# Side-chain replacements in a minibinder against a Streptomycetaceae protein

The target is the ER-bound oxygenase mpaB/mpaB'/Rubber oxygenase catalytic domain-containing protein from Streptomycetaceae.

Target sequence: MDGDPYAQAHAVYRAMARGELGNDLRLGLNLGFYRTFAVPGIARVLAGTGKMTTRPKARAKATGALIYTLIDHGPHHPAGARAVTTLNHLHAGLPAGDDEFVYVLAAFCVAPIHWIDAHGRRPTTPQEKTSAHAFYADLGQRMNLPPIPGSFDDLEAWMDAYEQRHFAVTPEGRALMRATRNLLTDRFPRALAPLVHAGTNTLFDTRFLEAIGASPPTWPVRALVRAALRVRAWNAARGTRAKESSTRP

Starting binder sequence: SDDDEAAAIDRALMRGWKRNMRIVAYYRRKKRRQGGGTPEEERKEAAGMARLTWLVAMYALRHT

A model of the two together, with the target as the first chain:
Amino acid sequence: MDGDPYAQAHAVYRAMARGELGNDLRLGLNLGFYRTFAVPGIARVLAGTGKMTTRPKARAKATGALIYTLIDHGPHHPAGARAVTTLNHLHAGLPAGDDEFVYVLAAFCVAPIHWIDAHGRRPTTPQEKTSAHAFYADLGQRMNLPPIPGSFDDLEAWMDAYEQRHFAVTPEGRALMRATRNLLTDRFPRALAPLVHAGTNTLFDTRFLEAIGASPPTWPVRALVRAALRVRAWNAARGTRAKESSTRP
Amino acid sequence: SDDDEAAAIDRALMRGWKRNMRIVAYYRRKKRRQGGGTPEEERKEAAGMARLTWLVAMYALRHT
């Protein structure tokens, strides 16, 4: 459709996902997905399939692939339309309420923006926030969910209130988070597992850590991990400037 | 190339955490055998733990 506001928003969000912020957005989407483990109804659904507790990387990769197909092609392209159909089929009959599905959209929309603004190579722009919101609002309509709150700021506030009401420790959420952490700790000698766990806890706020039964890291661990995050962001920003220099001889 | 540079950074980080694991293990074993450590030995163990934490964090962040 000519002049379609969604087409502009989709193009901006696609540029975020496939451009300079792409690695930051991918990490943020993963963190947003993990955040859903703190909602008891979502945790029970995910643990009930069995695959998230035994093969969490493969399940997360499959869901991520569908979202990235929509990001790449949009919902009007045949591949995007099939991705929506597949998402709806996978979610059909799951014992989750509409509010829980809306929370998942909120987590994918908001958590990556919070991550990028706090630790990414550069802050997101207002247009990028508006575009992310438009992308997930459209997806929610195509999934036959109630409309998400009408702006990024309203969705942010809704998500905060939802978490205050619904985050709780469950055996399912703890099991899902343990399985997810094991993917990272498998890269290290077993003796380092407690240090890796403490370091990864720095990536999360107190509300989430309490909801998965984890302790915040000690002050020195937190400080060192935050310093490492700054170096990561600085190196990413430096790589962007180096590429720009090589294209402007 | 960028892939070769990335691999070299990962190997350097891995060498670093392995070295600091040995340092921390040395002072912990000594402390157990002696029923405690001197303030200097405690500081050396803590410094090794800090370097280990940093190196593990740098590696983990490259792979998350």

All structures and binding outcomes here are model predictions, so experiments might show something different.

## 1. A60K

If A60K is applied to the starting binder, our first baseline, predicted binding drops sharply. A60, on the binder's second helix, rests against the target's L184 and F188, and with lysine the model finds no reliable pose. Burying a charge among these nonpolar side chains is probably costly.

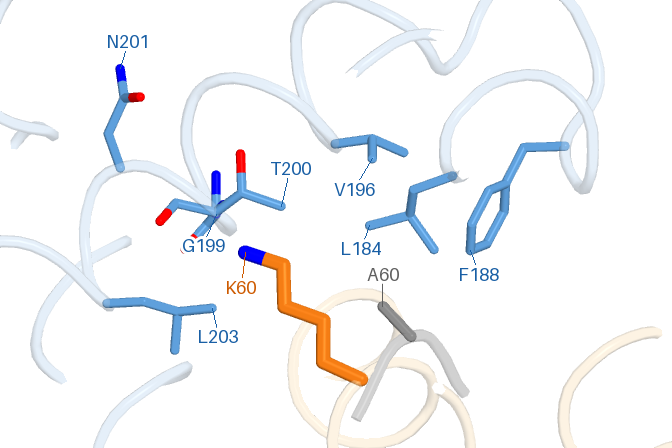
A60K laid onto the baseline pose, with the old side chain gray, the new one orange, and target residues, including L184 and F188, blue. The close-ups each come from a single predicted structure, whose polar contacts are dashed; a bond that most other predictions lack is treated as absent in the text.

## 2. L52V

The computed binding verdict on L52V: worsened. The binder's L52 lies against target L192 and L195, whereas the valine design cannot be placed with confidence. Valine is shorter and less suited to a helix, and either property could matter.

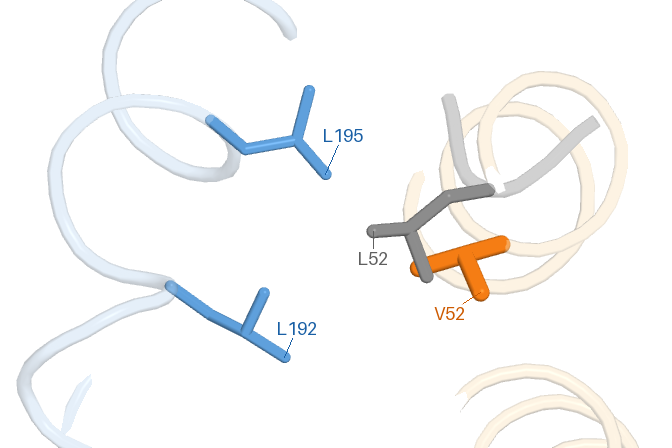
L52V beside target L192 and L195.

## 3. A50F

A50F gives a worse predicted binder. A50, on the binder's second helix, only grazes target L224, and the replacement leaves the binding pose uncertain. There may be too little room here for an aromatic ring.

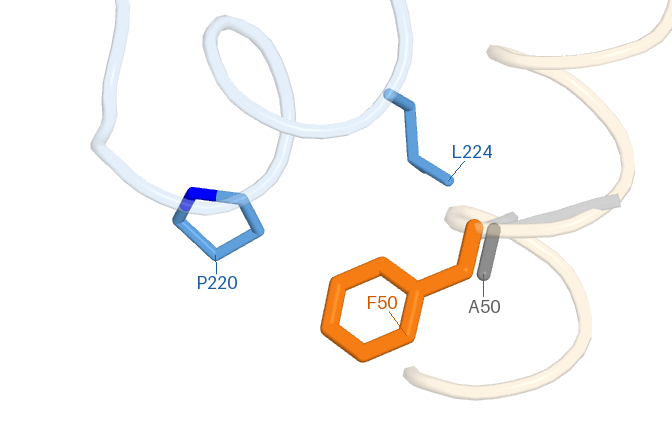
A50F near target P220 and L224.

## 4. V56A

In silico, the affinity of the V56A design declines relative to the baseline. The binder's V56 meets target F188 and L195, while alanine yields no dependable pose. Trimming the side chain likely leaves a gap between nonpolar surfaces.

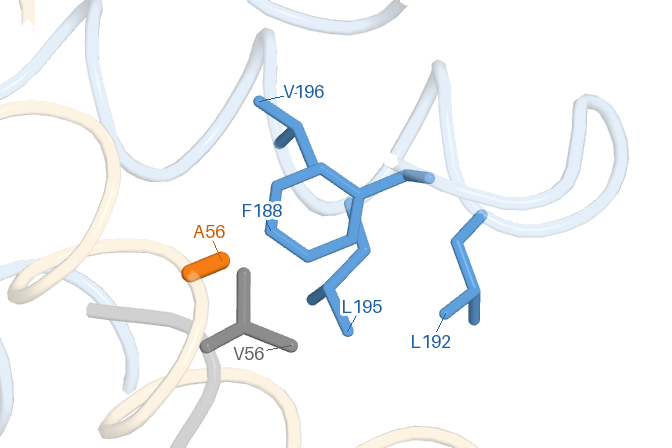
V56A with target F188, L192, L195 and V196.

## 5. T53W

Following T53W, the modelled complex is far less stable. The binder's T53 nestles among target L195, V221 and L224. The tryptophan design has no convincing pose, which suggests that its large ring overfills the space.

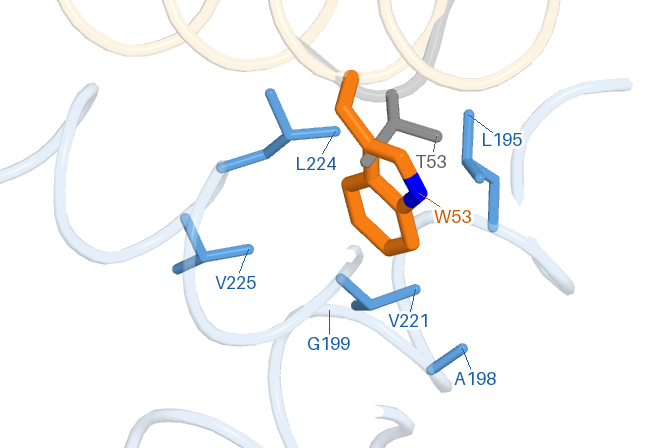
T53W among target residues including L195, V221 and L224.

## 6. A57I

For A57I, the model expects binding to hold about level. The binder's A57 touches target V225, and isoleucine also reaches G199, while binder T64 picks up target L27. The extra contacts bring no clear benefit, and the starting design remains the baseline.

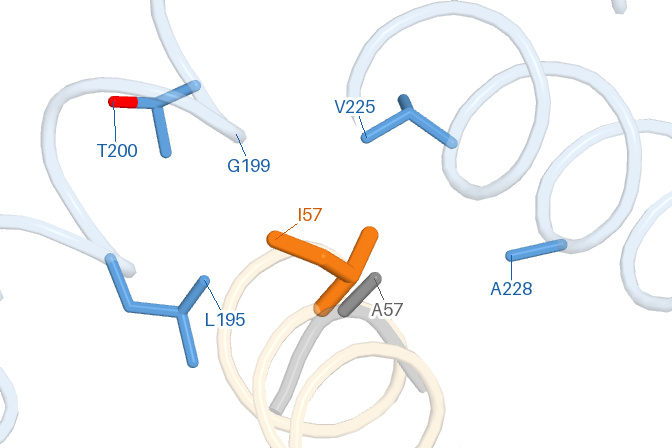
A57I with target residues including G199 and V225.

## 7. W54F

If W54F is applied, predicted binding goes up greatly. From the binder's second helix, phenylalanine covers target A227, A228 and V231 just as tryptophan does, and binder A50 now settles against target L224. The smaller ring may let the helix seat more closely. This design becomes the baseline.

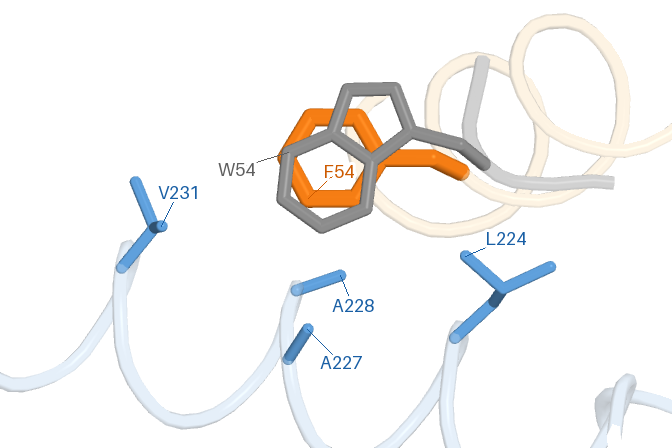
W54F facing target L224, A227, A228 and V231.

## 8. F54L

The predicted binding verdict on F54L: much worsened. Leucine keeps target A228 but loses A227 and V231. New contacts from binder V56 to target L195 and from binder Y59 to target R187 do not compensate. This patch of small side chains seems to need a broad, flat partner, and F54 stays.

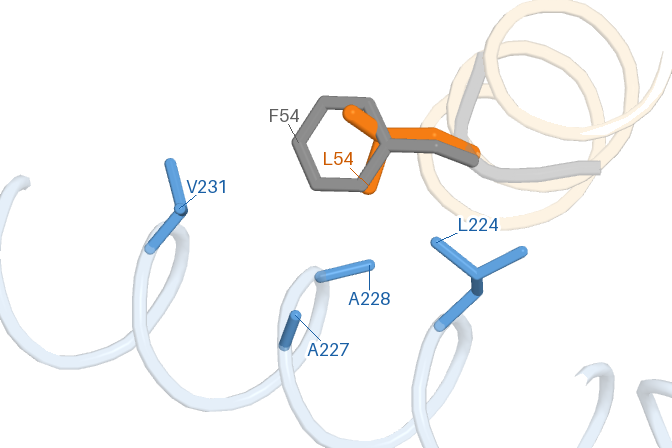
F54L opposite target L224, A227, A228 and V231.

## 9. V24I

V24I makes a worse binder in the model. Neither side chain at this position on the binder's first helix holds a contact with the target, but binder M21 loses its contact with target P189. The effect may be indirect, through a shift in helix packing.

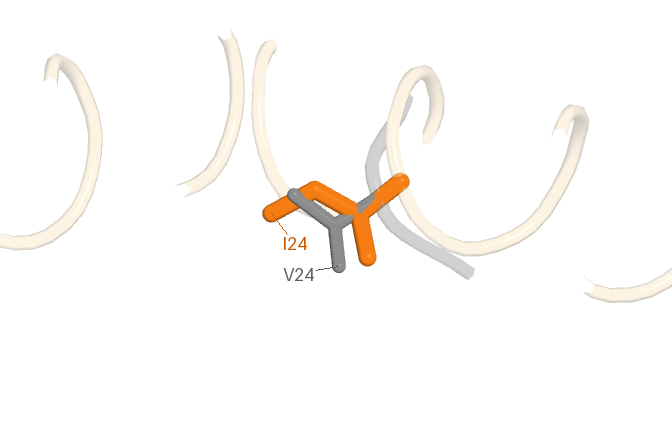
V24I, with no target residue near enough to draw.

## 10. T53D

In silico, affinity with T53D falls far below the baseline. Threonine's place among target L195, V221 and L224 gives way to an unresolved pose. Aspartate is similar in size, so the likely problem is burying its charge. Together with T53W, this suggests a site that suits a compact, neutral residue.

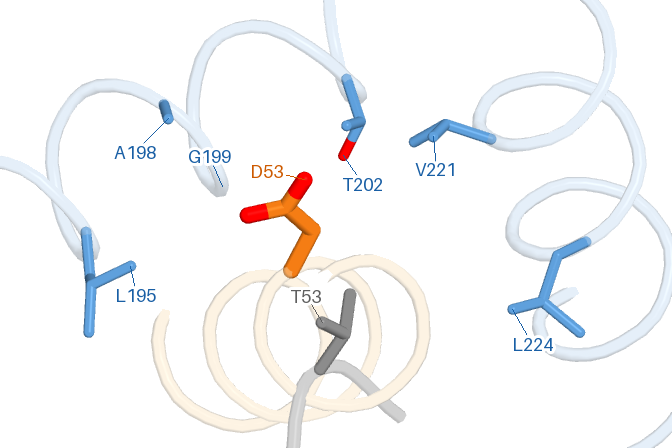
T53D among target residues including L195, V221 and L224.

## 11. V56M

Following V56M, the complex is predicted to be less stable. In this baseline, binder V56 rests on target F188. Methionine reaches L192 and L195 as well, but binder A60 loses target L184. The longer chain may disturb neighboring packing, and since alanine also does worse, valine looks close to the preferred size.

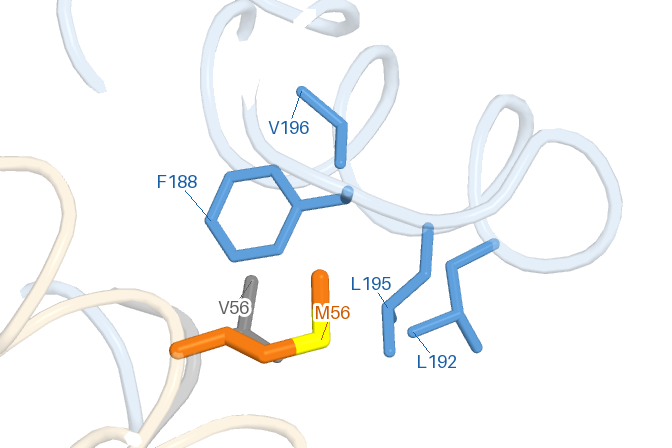
V56M beside target F188, L192, L195 and V196.

## 12. L61F

For L61F, the model expects binding to fall steeply. L61, near the end of the binder's second helix, touches target A228, L229 and R232. Phenylalanine trades A228 for the target's L203 and V225. Its rigid ring may fit poorly, though the contacts alone do not explain so large a loss.

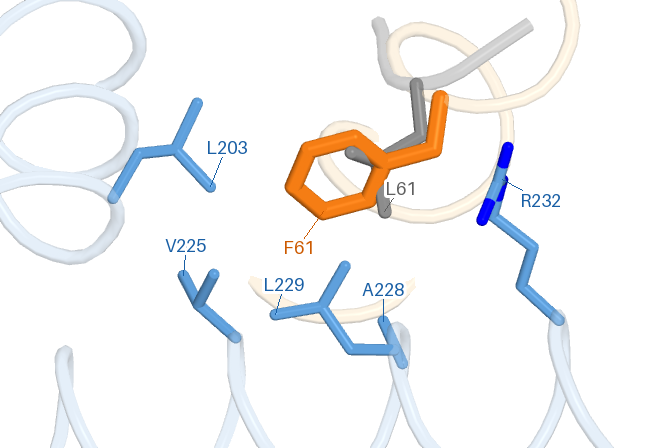
L61F with target L203, V225, A228, L229 and R232.

## 13. W17A

If W17A is applied, computed binding goes down. W17, on the binder's first helix, covers target F188 and P189 in a loop, along with nearby L192. Alanine makes no lasting contact, and binder A60 also loses target F188. Binder M14, K18 and V56 pick up target F188, P189 and L195 respectively, apparently too little to replace the lost nonpolar surface.

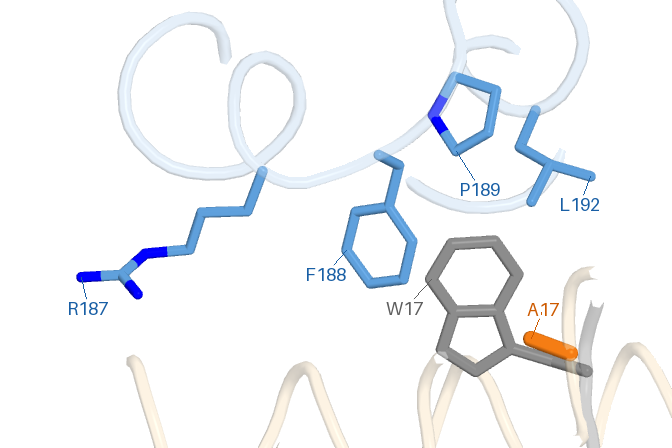
W17A near target R187, F188, P189 and L192.

## 14. A60M

The modelled binding verdict on A60M: improved. Methionine keeps target L184, gives up F188 and extends to G199, T200 and L203, while binder V56 regains target L195. A flexible, uncharged chain seems to fill space that alanine leaves empty, which points to charge rather than length as the trouble with lysine. A60M joins W54F in the baseline.

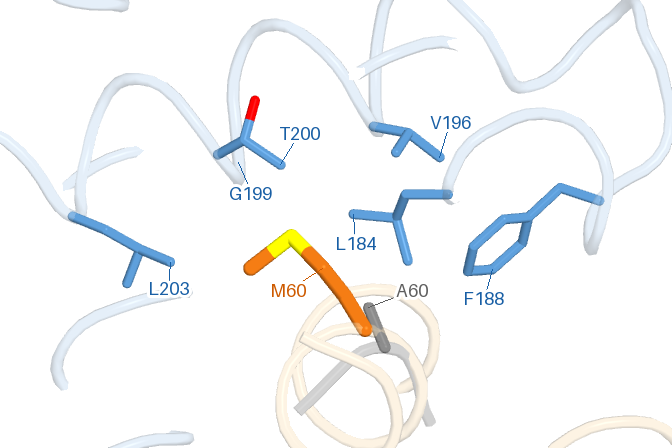
A60M among target residues including L184, G199, T200 and L203.

## 15. W17I

W17I yields a better predicted binder. Isoleucine only brushes target F188 and L192 and no longer reaches P189. However, binder M14 now meets target P189, and binder V56 gains target V196. A medium-sized side chain may let its neighbors settle while keeping nonpolar bulk that alanine lacks. The replacement is carried into the baseline.

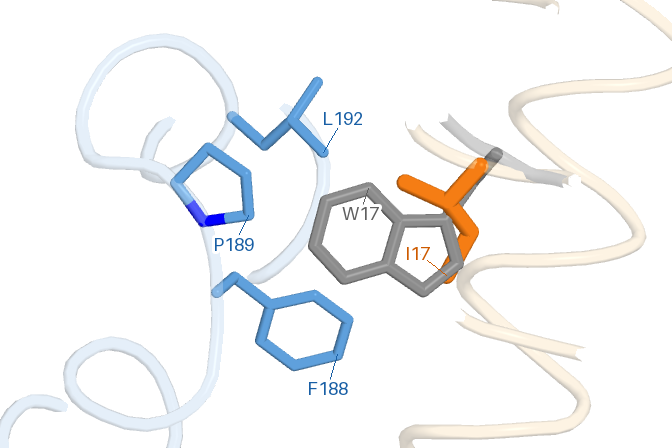
W17I beside target F188, P189 and L192.

## 16. M14E

In silico, the M14E design loses affinity relative to the baseline. M14, on the binder's first helix, lies against target P189, whereas glutamate holds no steady contact. A charged group probably prefers water to the nonpolar proline ring, and methionine stays.

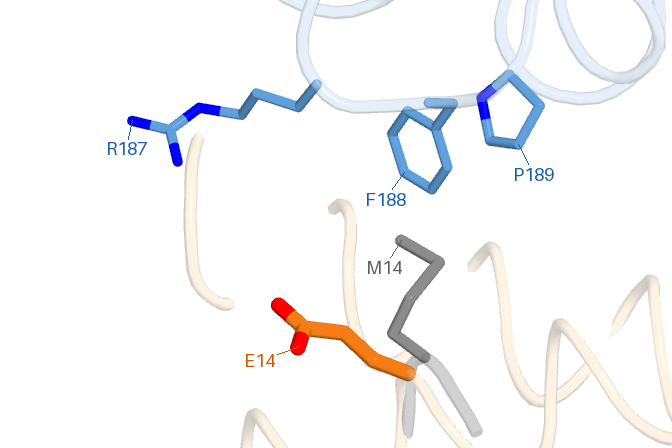
M14E near target R187, F188 and P189.

## 17. E5D

Following E5D, the modelled complex is about equally stable. This position, early in the binder's first helix, has no persistent target contact with either residue, and the negative charge is preserved. The baseline keeps E5.

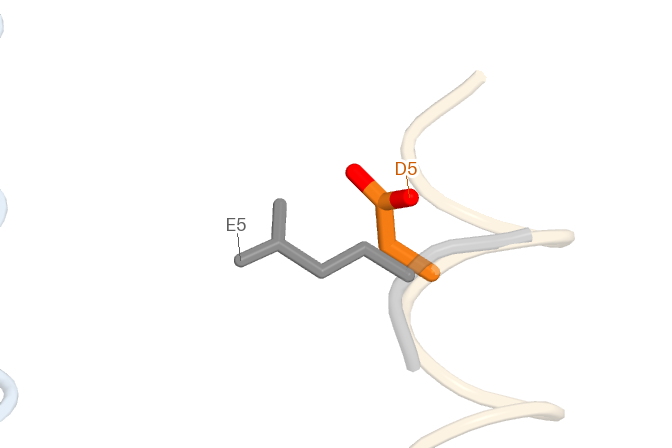
E5D, with no target residue close enough to show.

## What the predictions favor

The best design combines W17I/W54F/A60M. It has a confidently modelled interface and is predicted to bind far better than the start.

Final binder sequence: SDDDEAAAIDRALMRGIKRNMRIVAYYRRKKRRQGGGTPEEERKEAAGMARLTFLVAMYMLRHT

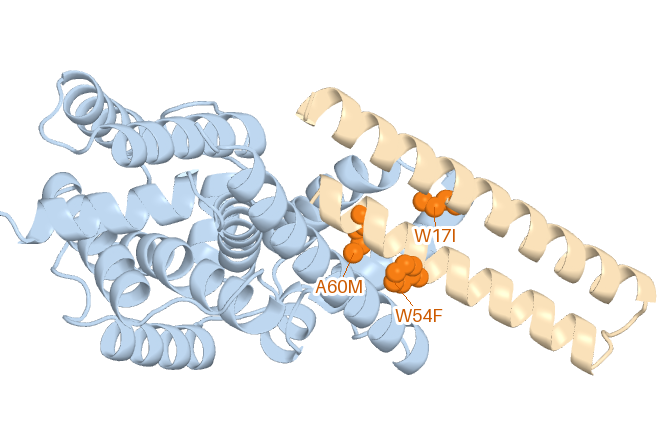
The whole final complex, with the target pale blue, the binder pale orange, and the side chains of W17I/W54F/A60M as orange spheres.

The predictions favor a largely nonpolar binder face with closely matched side-chain sizes. The second helix carries most of the interface. At 54, phenylalanine suits the target's A227, A228 and V231 much better than tryptophan or leucine does. At 60, a long, uncharged methionine is preferred, spanning from target L184 to L203. Around these, the model favors leucine at 52 and 61, compact threonine at 53, valine at 56 and small alanine at 50, while 57 accepts alanine or isoleucine.

On the binder's first helix, isoleucine at 17 and methionine at 14 are favored near the target's F188 and P189. Binder M21, M58 and Y59 add packing, H63 hydrogen-bonds to target R187, and T64 makes a backbone hydrogen bond with target N30, although no replacement tests these positions.

The predictions argue against charge at binder positions 14, 53 and 60, against aromatic rings at 50, 53 and 61, and against cutting 17 or 56 down to alanine. Reaching more target residues is not enough, as V56M and L61F show. What the model appears to reward is a side chain that fills its own space while letting its neighbors stay seated.